Researcher: Which surface of the target, a nucleotidyltransferase from Cyanophyceae, does this 94-residue minibinder cover?

The target sequence: MIIKDELRVDATLRNLQIIGEAVKQIPREMRNKYPRVEWLEIAGLRDILVHAYFSLENEIIWDIIQTKIIPLKSEVEIIINQEFE

The starting binder: RRLSRIRALFESGELSPEEIAALVKSDPENRSFVYLLMIYYAADVFSPEAFHDEEAAREADRIARLVFSLYAVFVPPEDSKEFAEDIREYRRRQ

Predicted structure:
Amino acid sequence: MIIKDELRVDATLRNLQIIGEAVKQIPREMRNKYPRVEWLEIAGLRDILVHAYFSLENEIIWDIIQTKIIPLKSEVEIIINQEFE
Amino acid sequence: RRLSRIRALFESGELSPEEIAALVKSDPENRSFVYLLMIYYAADVFSPEAFHDEEAAREADRIARLVFSLYAVFVPPEDSKEFAEDIREYRRRQ
Repeated sequence: MIIKDELRVDATLRNLQIIGEAVKQIPREMRNKYPRVEWLEIAGLRDILVHAYFSLENEIIWDIIQTKIIPLKSEVEIIINQEFE
Repeated sequence: RRLSRIRALFESGELSPEEIAALVKSDPENRSFVYLLMIYYAADVFSPEAFHDEEAAREADRIARLVFSLYAVFVPPEDSKEFAEDIREYRRRQ
């Protein structure tokens, strides 16, 4: 679904770029407090996904979404609730 | 209460970069909070609800577009020295 539509693929890459860049802005102190988040690996995802996109490796893109991005959303919600609520 | 205001602006869709920047200037914690919200809502496009529910997909897409408009305002041109050091160390261990 997401990978089959050229427009959806572009939106996917854009959102992953935003995620990767925003992760780089989180202070080390906070990153160390929440080690379940793979901060440094997520920051590098945009480069991996650009390569997978040009190689038409949709299975890799889907796997990254399922194993990295969806858990990231859940962990970030926990951080927001614990640190800012 | 200050953080509740920032969250409300994100969720309402009435994002003003100037207004959010003003709230962030007073406290470094506000900046981290905004980045965490950007991560959360940018990731929300990939949620199972957005995959199966057209209304949820439209809402996630609306919020993602607002997050993208904030990205141009809040993403600095360079990584922090702290992060750059950490990524070099991580790569060396791999």

Modeller: A mostly helical face. Binder helix 3 lies along a largely hydrophobic stretch, while helices 5 and 6 meet more charged neighbouring patches. All structures and outcomes here are computed, not measured.

Researcher: Take the binder swaps Y71L and E82R. Y71 hydrogen-bonds to target Q17 and packs against I18 and E21; E82 hydrogen-bonds with target R28.

Modeller: This variant is expected to be a weaker binder than the start. The pose shifts and those hydrogen bonds vanish. Leucine has no hydroxyl, and target R28 may repel the arginine.

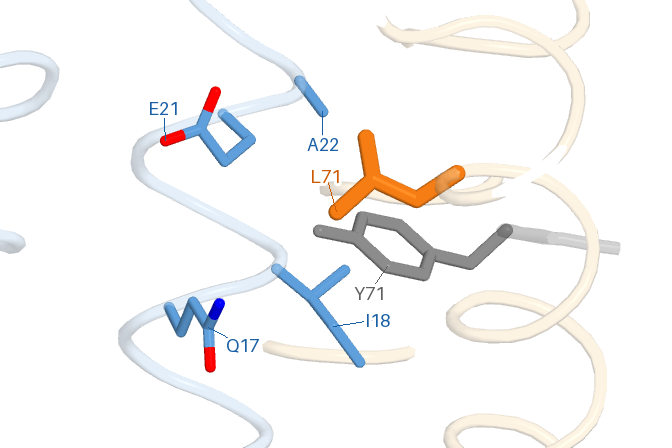
Y71L beside target Q17, I18 and E21, with the old side chain gray, the new one orange and target residues blue. Dashes in these pictures mark polar contacts in a single prediction; only those that persist from model to model count as bonds in the text.

Researcher: What about L36Q with Y40G? L36 sits among target I26, V76, I79, I80 and F84, and Y40 against K73 and E77.

Modeller: The pair is predicted to be severely damaging, and no reliable pose emerges. Glutamine probably suits that greasy pocket poorly, while glycine removes packing and may loosen the helix.

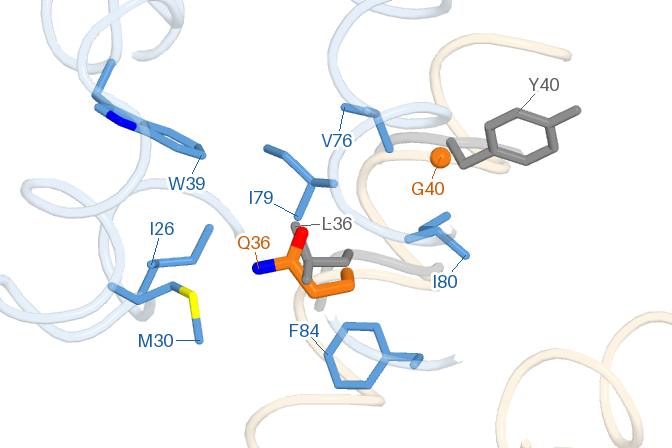
L36Q and Y40G with target I26, V76, I79, I80 and F84.

Researcher: And L36E, D61M and Y71F? L36 fills that pocket, D61 has no lasting contact, and Y71 bonds to target Q17.

Modeller: A far weaker binder is expected, with its placement uncertain. Burying a charge at 36 is a plausible cause, though the other swaps may contribute.

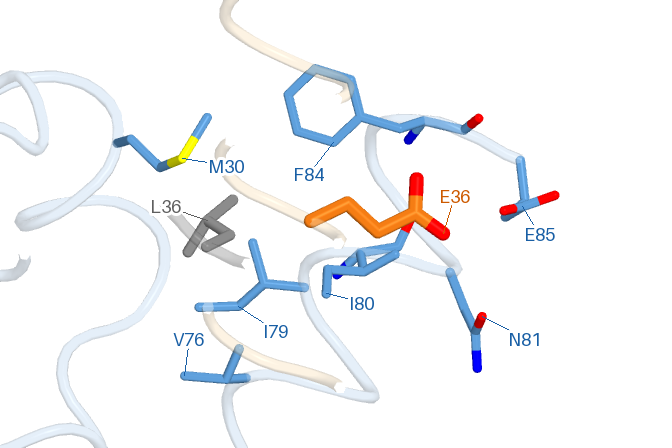
L36E laid onto the earlier pose, near target V76, I79, I80 and F84.

Researcher: How about F68W and F83D? F68 touches target R14 and I18; F83 touches K24, R31, L40 and A43.

Modeller: They are predicted to be tolerated, with no real gain, so the start remains the running best. Tryptophan keeps both partners, adds target A11 and hydrogen-bonds to N15. Aspartate forms a salt bridge with target R31, perhaps offsetting lost packing.

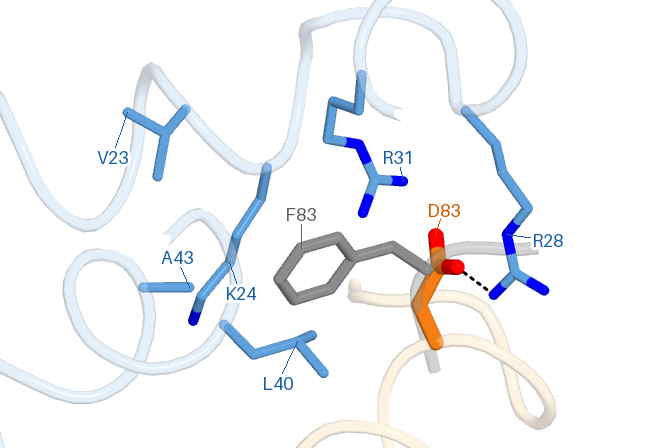
F83D near target K24, R28, R31 and L40.

Researcher: D44 and D79 form salt bridges with target K73 and K24. What do D44L and D79E do?

Modeller: Predicted binding is about unchanged, and neither is kept. Leucine only grazes K73, and glutamate rests on K24 without a bridge. Neither bridge seems essential, perhaps because water competes for surface charges.

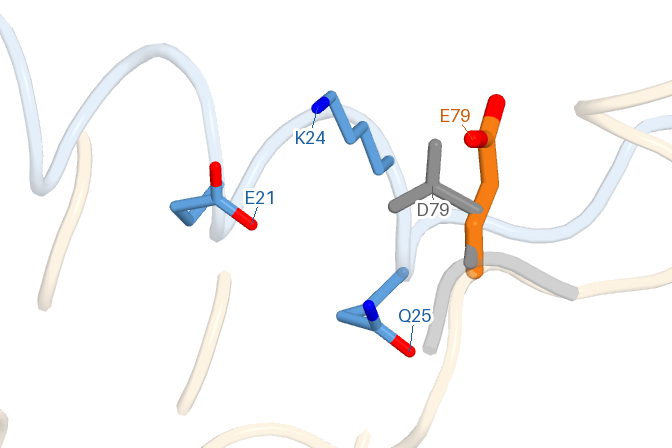
D79E beside target E21, K24 and Q25.

Researcher: What of A43F and V75Y? A43 touches target K73, and V75 brushes E21.

Modeller: Together they are predicted to be damaging. Phenylalanine adds target I19, I69 and L72, but binder I39 loses L72, which suggests crowding. Tyrosine finds no stable partner.

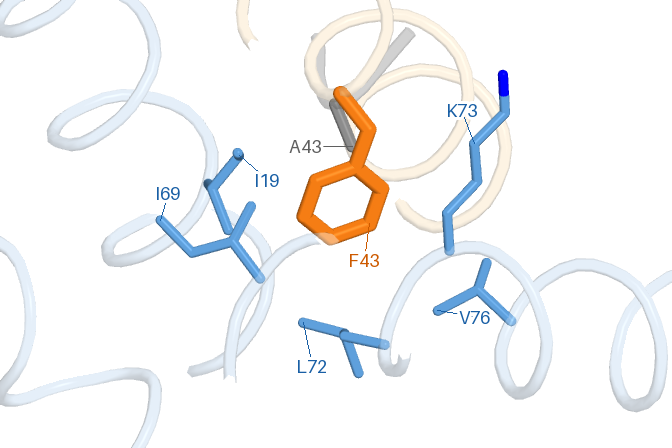
A43F among target I19, I69, L72 and K73.

Researcher: Consider S32T, F33L and A42V. S32 skims target I26, P27 and F84, F33 contacts I80 and F84, and A42 contacts I19.

Modeller: This is expected to be a stronger binder and becomes the running best. Threonine packs against target P27, M30 and F84, leucine keeps I80 and F84, and valine adds N15 and I18. Small additions of bulk may fill gaps, though no swap earns the credit alone.

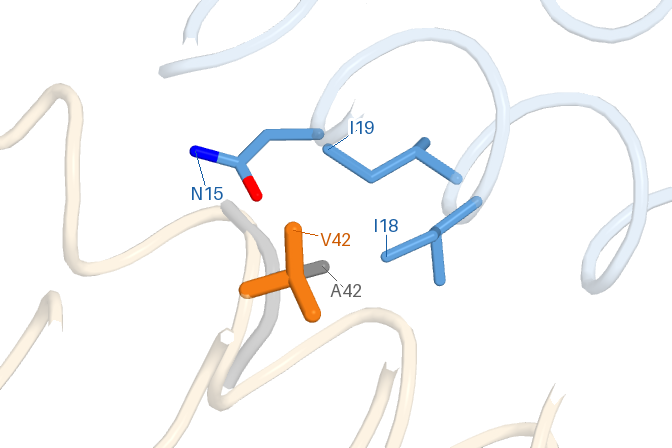
A42V with target N15, I18 and I19.

Researcher: And I39W with R65W? I39 nestles against target A22, V23, I26 and L72, while R65 hardly reaches R14.

Modeller: Heavy damage is predicted. The tryptophan at 39 reaches target W39 and I42, but the pose moves and neighbouring contacts break, so it is probably too large. The other tryptophan holds no contact.

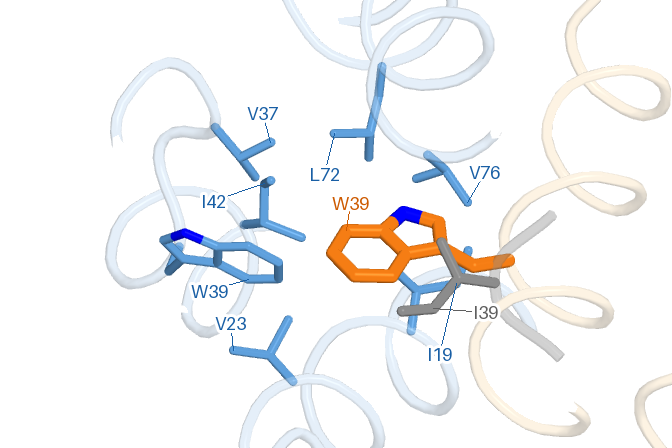
I39W among target I19, V23, W39, I42 and L72.

Researcher: What about L37I, I39M and F68L? L37 touches target I80, I39 has those same partners, and F68 touches R14 and I18.

Modeller: The variant is expected to be a much weaker binder. Isoleucine nearly loses target I80, methionine trades L72 for V76, and leucine keeps both partners. These modest changes don't explain so large a drop.

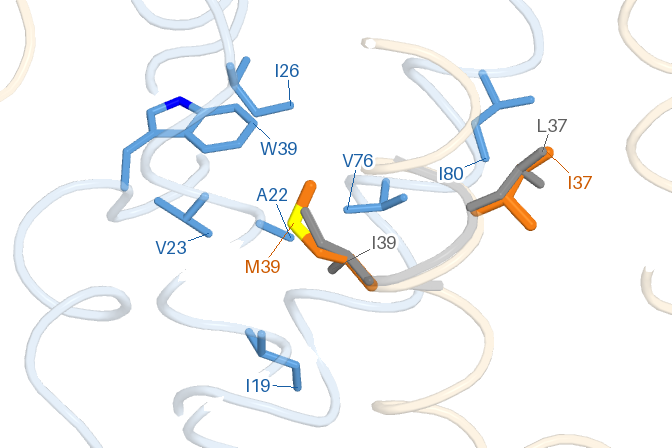
I39M and L37I with target A22, V23, I26, V76 and I80.

Researcher: R2 grazes target F84, and V75 now packs against E21. How do R2W and V75R fare?

Modeller: They are predicted to be damaging. Neither new residue holds a contact, despite the opposite charge that target E21 offers arginine. As with tyrosine, a large side chain at 75 may not fit this loop's position.

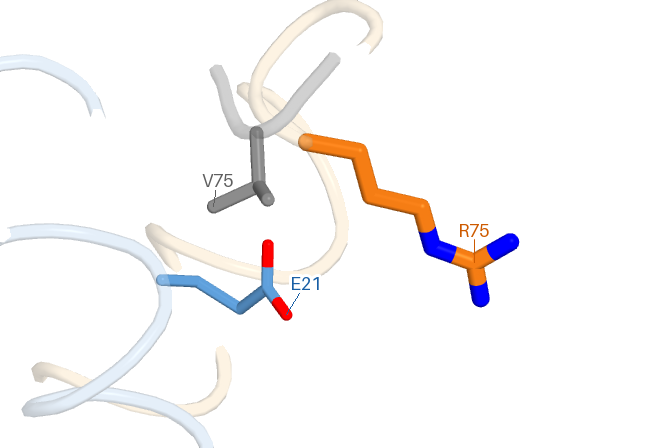
V75R near target E21.

Researcher: And E82F with Y90I? E82 now bridges to target R28 and R31, and Y90 lies on L40 and E41.

Modeller: Expect a weaker binder. Both positions lose their hold on the target. Phenylalanine cannot form those salt bridges, and isoleucine may lack the ring's reach.

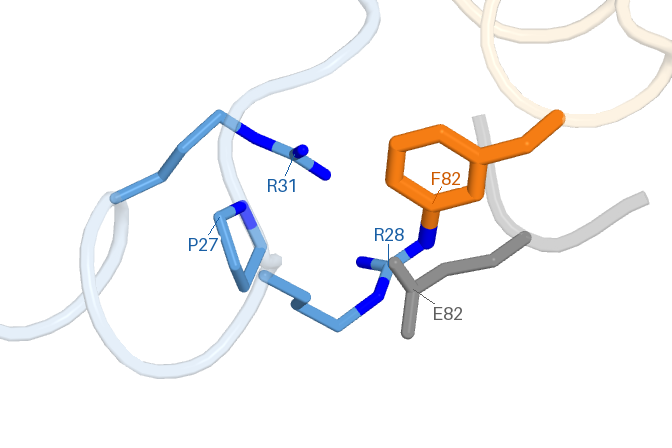
E82F near target P27, R28 and R31.

Researcher: Take P76F, D79N and I87V. They replace contacts with target Q25, K24 and L40, respectively.

Modeller: The combination is predicted to be damaging. Positions 76 and 79 both hydrogen-bond to target Q25, but the K24 bridge goes and valine scarcely reaches L40. Removing proline may also loosen the loop.

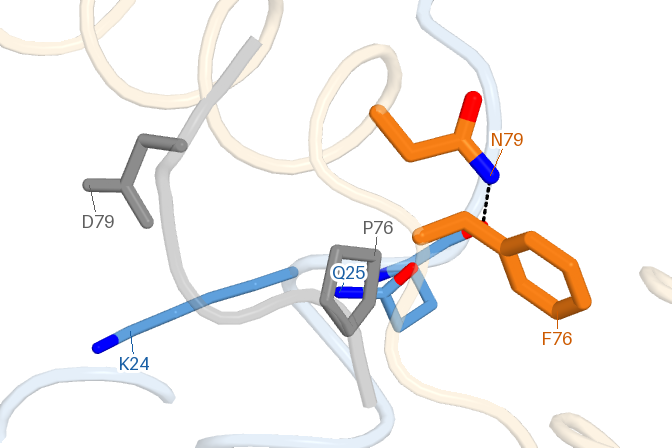
D79N and P76F near target K24 and Q25, with the old binder laid onto the new pose.

Researcher: What about Y40F and F83I? Y40 lies against target K73 and E77, and F83 against K24, L40 and A43.

Modeller: These are predicted to be advantageous, and both join the running best. Phenylalanine keeps its partners, suggesting the hydroxyl is dispensable, while isoleucine retains only target K24. The contacts don't account for the gain.

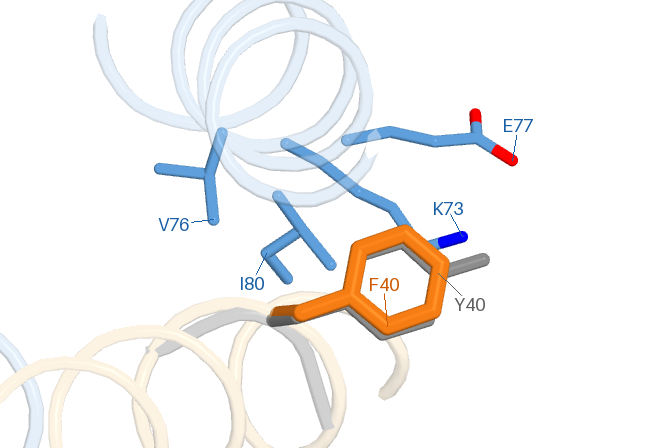
Y40F with target K73, V76, E77 and I80.

Researcher: And V45S with D86I? V45 touches target N15; D86 bridges to R28 and R31 and touches L40.

Modeller: A far weaker binder is expected. Serine almost loses N15, and isoleucine lands by target V50 with both bridges gone. Helix 6 may depend on that acid for its placement.

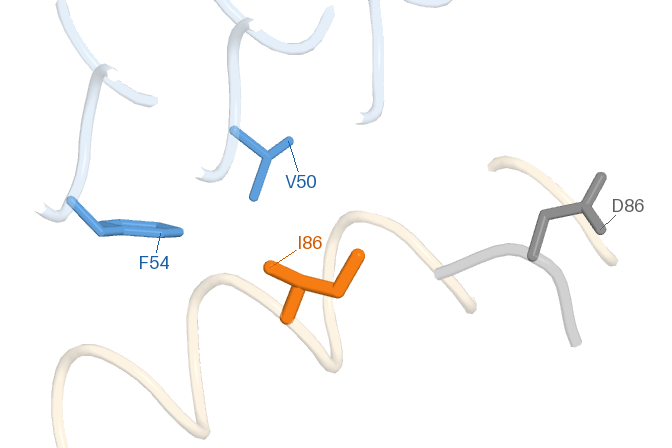
D86I near target V50 and F54, with the old binder laid onto the new pose.

Researcher: How about F51Q and Y90F? F51 touches target M1 and W62, and Y90 touches L40 and E41.

Modeller: This variant is expected to be a stronger binder, so it becomes the running best. Glutamine keeps only M1, and phenylalanine keeps both partners. A ring seems sufficient at 90, but the source of the gain is unclear.

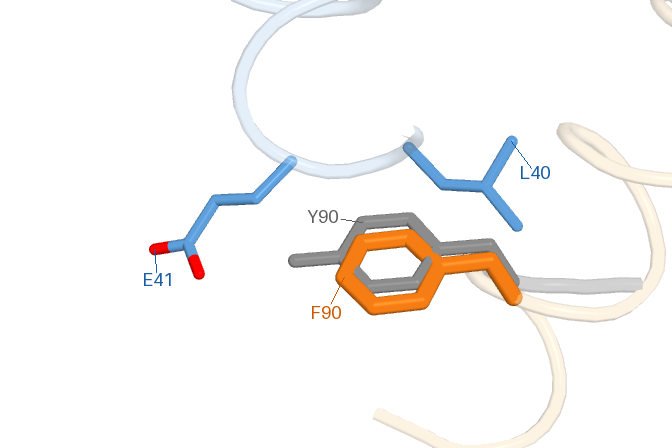
Y90F against target L40 and E41.

Researcher: What of L36R, F40I and D86N? L36 occupies its pocket, F40 covers target K73 and E77, and D86 bridges to R28 and R31.

Modeller: They are predicted to be severely damaging, leaving no trustworthy pose. Another polar residue in the pocket is suspect, as is losing the ring or the acid.

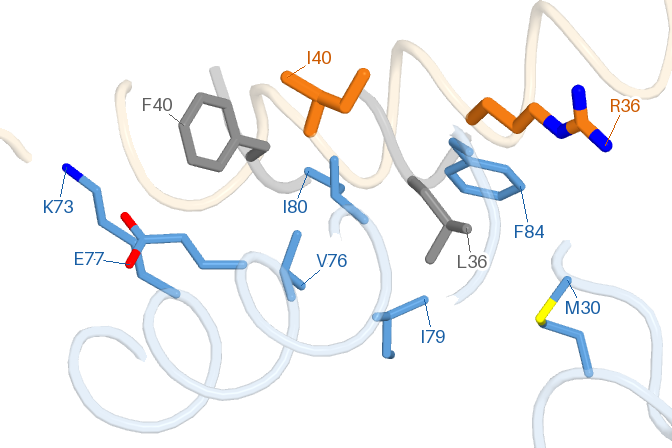
L36R and F40I with target K73, V76, E77, I79, I80 and F84.

Researcher: And E29D, F40Y and F46L? E29 brushes target F84, F40 covers K73 and E77, and F46 contacts T12, N15, L16, I19, I65 and I69.

Modeller: Binding is predicted to be much weaker. Positions 29 and 40 keep their contacts, but leucine loses target I19 and I65. Underfilling that pocket is a likely contributor.

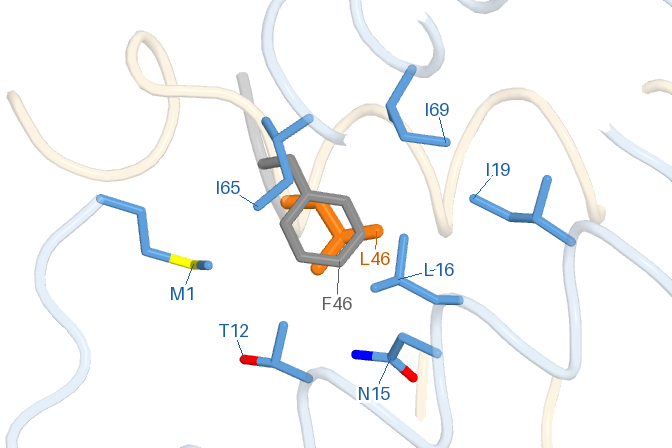
F46L among target T12, N15, L16, I19, I65 and I69.

Researcher: Which design comes out best overall?

Modeller: The one carrying S32T, F33L, Y40F, A42V, F51Q, F83I and Y90F. It is expected to be a far stronger binder than the start, and its interface is predicted with confidence.

Its sequence: RRLSRIRALFESGELSPEEIAALVKSDPENRTLVYLLMIFYVADVFSPEAQHDEEAAREADRIARLVFSLYAVFVPPEDSKEIAEDIREFRRRQ

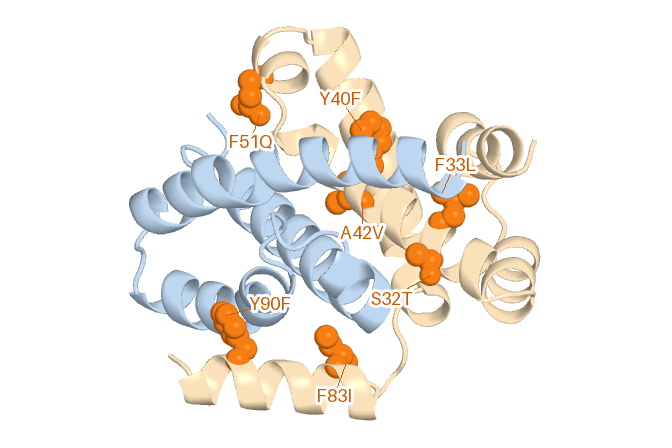
The final complex, target pale blue and binder pale orange, with side chains that differ from the start as orange spheres.

Researcher: So what does this target want from a binder?

Modeller: The predictions favor a closely fitted hydrophobic face on binder helix 3: leucine at 36, isoleucine at 39 and phenylalanine at 40 and 46, supported by T32, L33 and V42. On helix 6, they favor acids at 82 and 86, facing target R28 and R31, and an aromatic ring at 90 against target L40. Binder positions 44, 79 and 83 appear more forgiving.

They argue against polar residues at binder position 36, bulky ones at 39, 43 or 75, and a smaller one at 46. Because the swaps come in groups, each preference is an inference.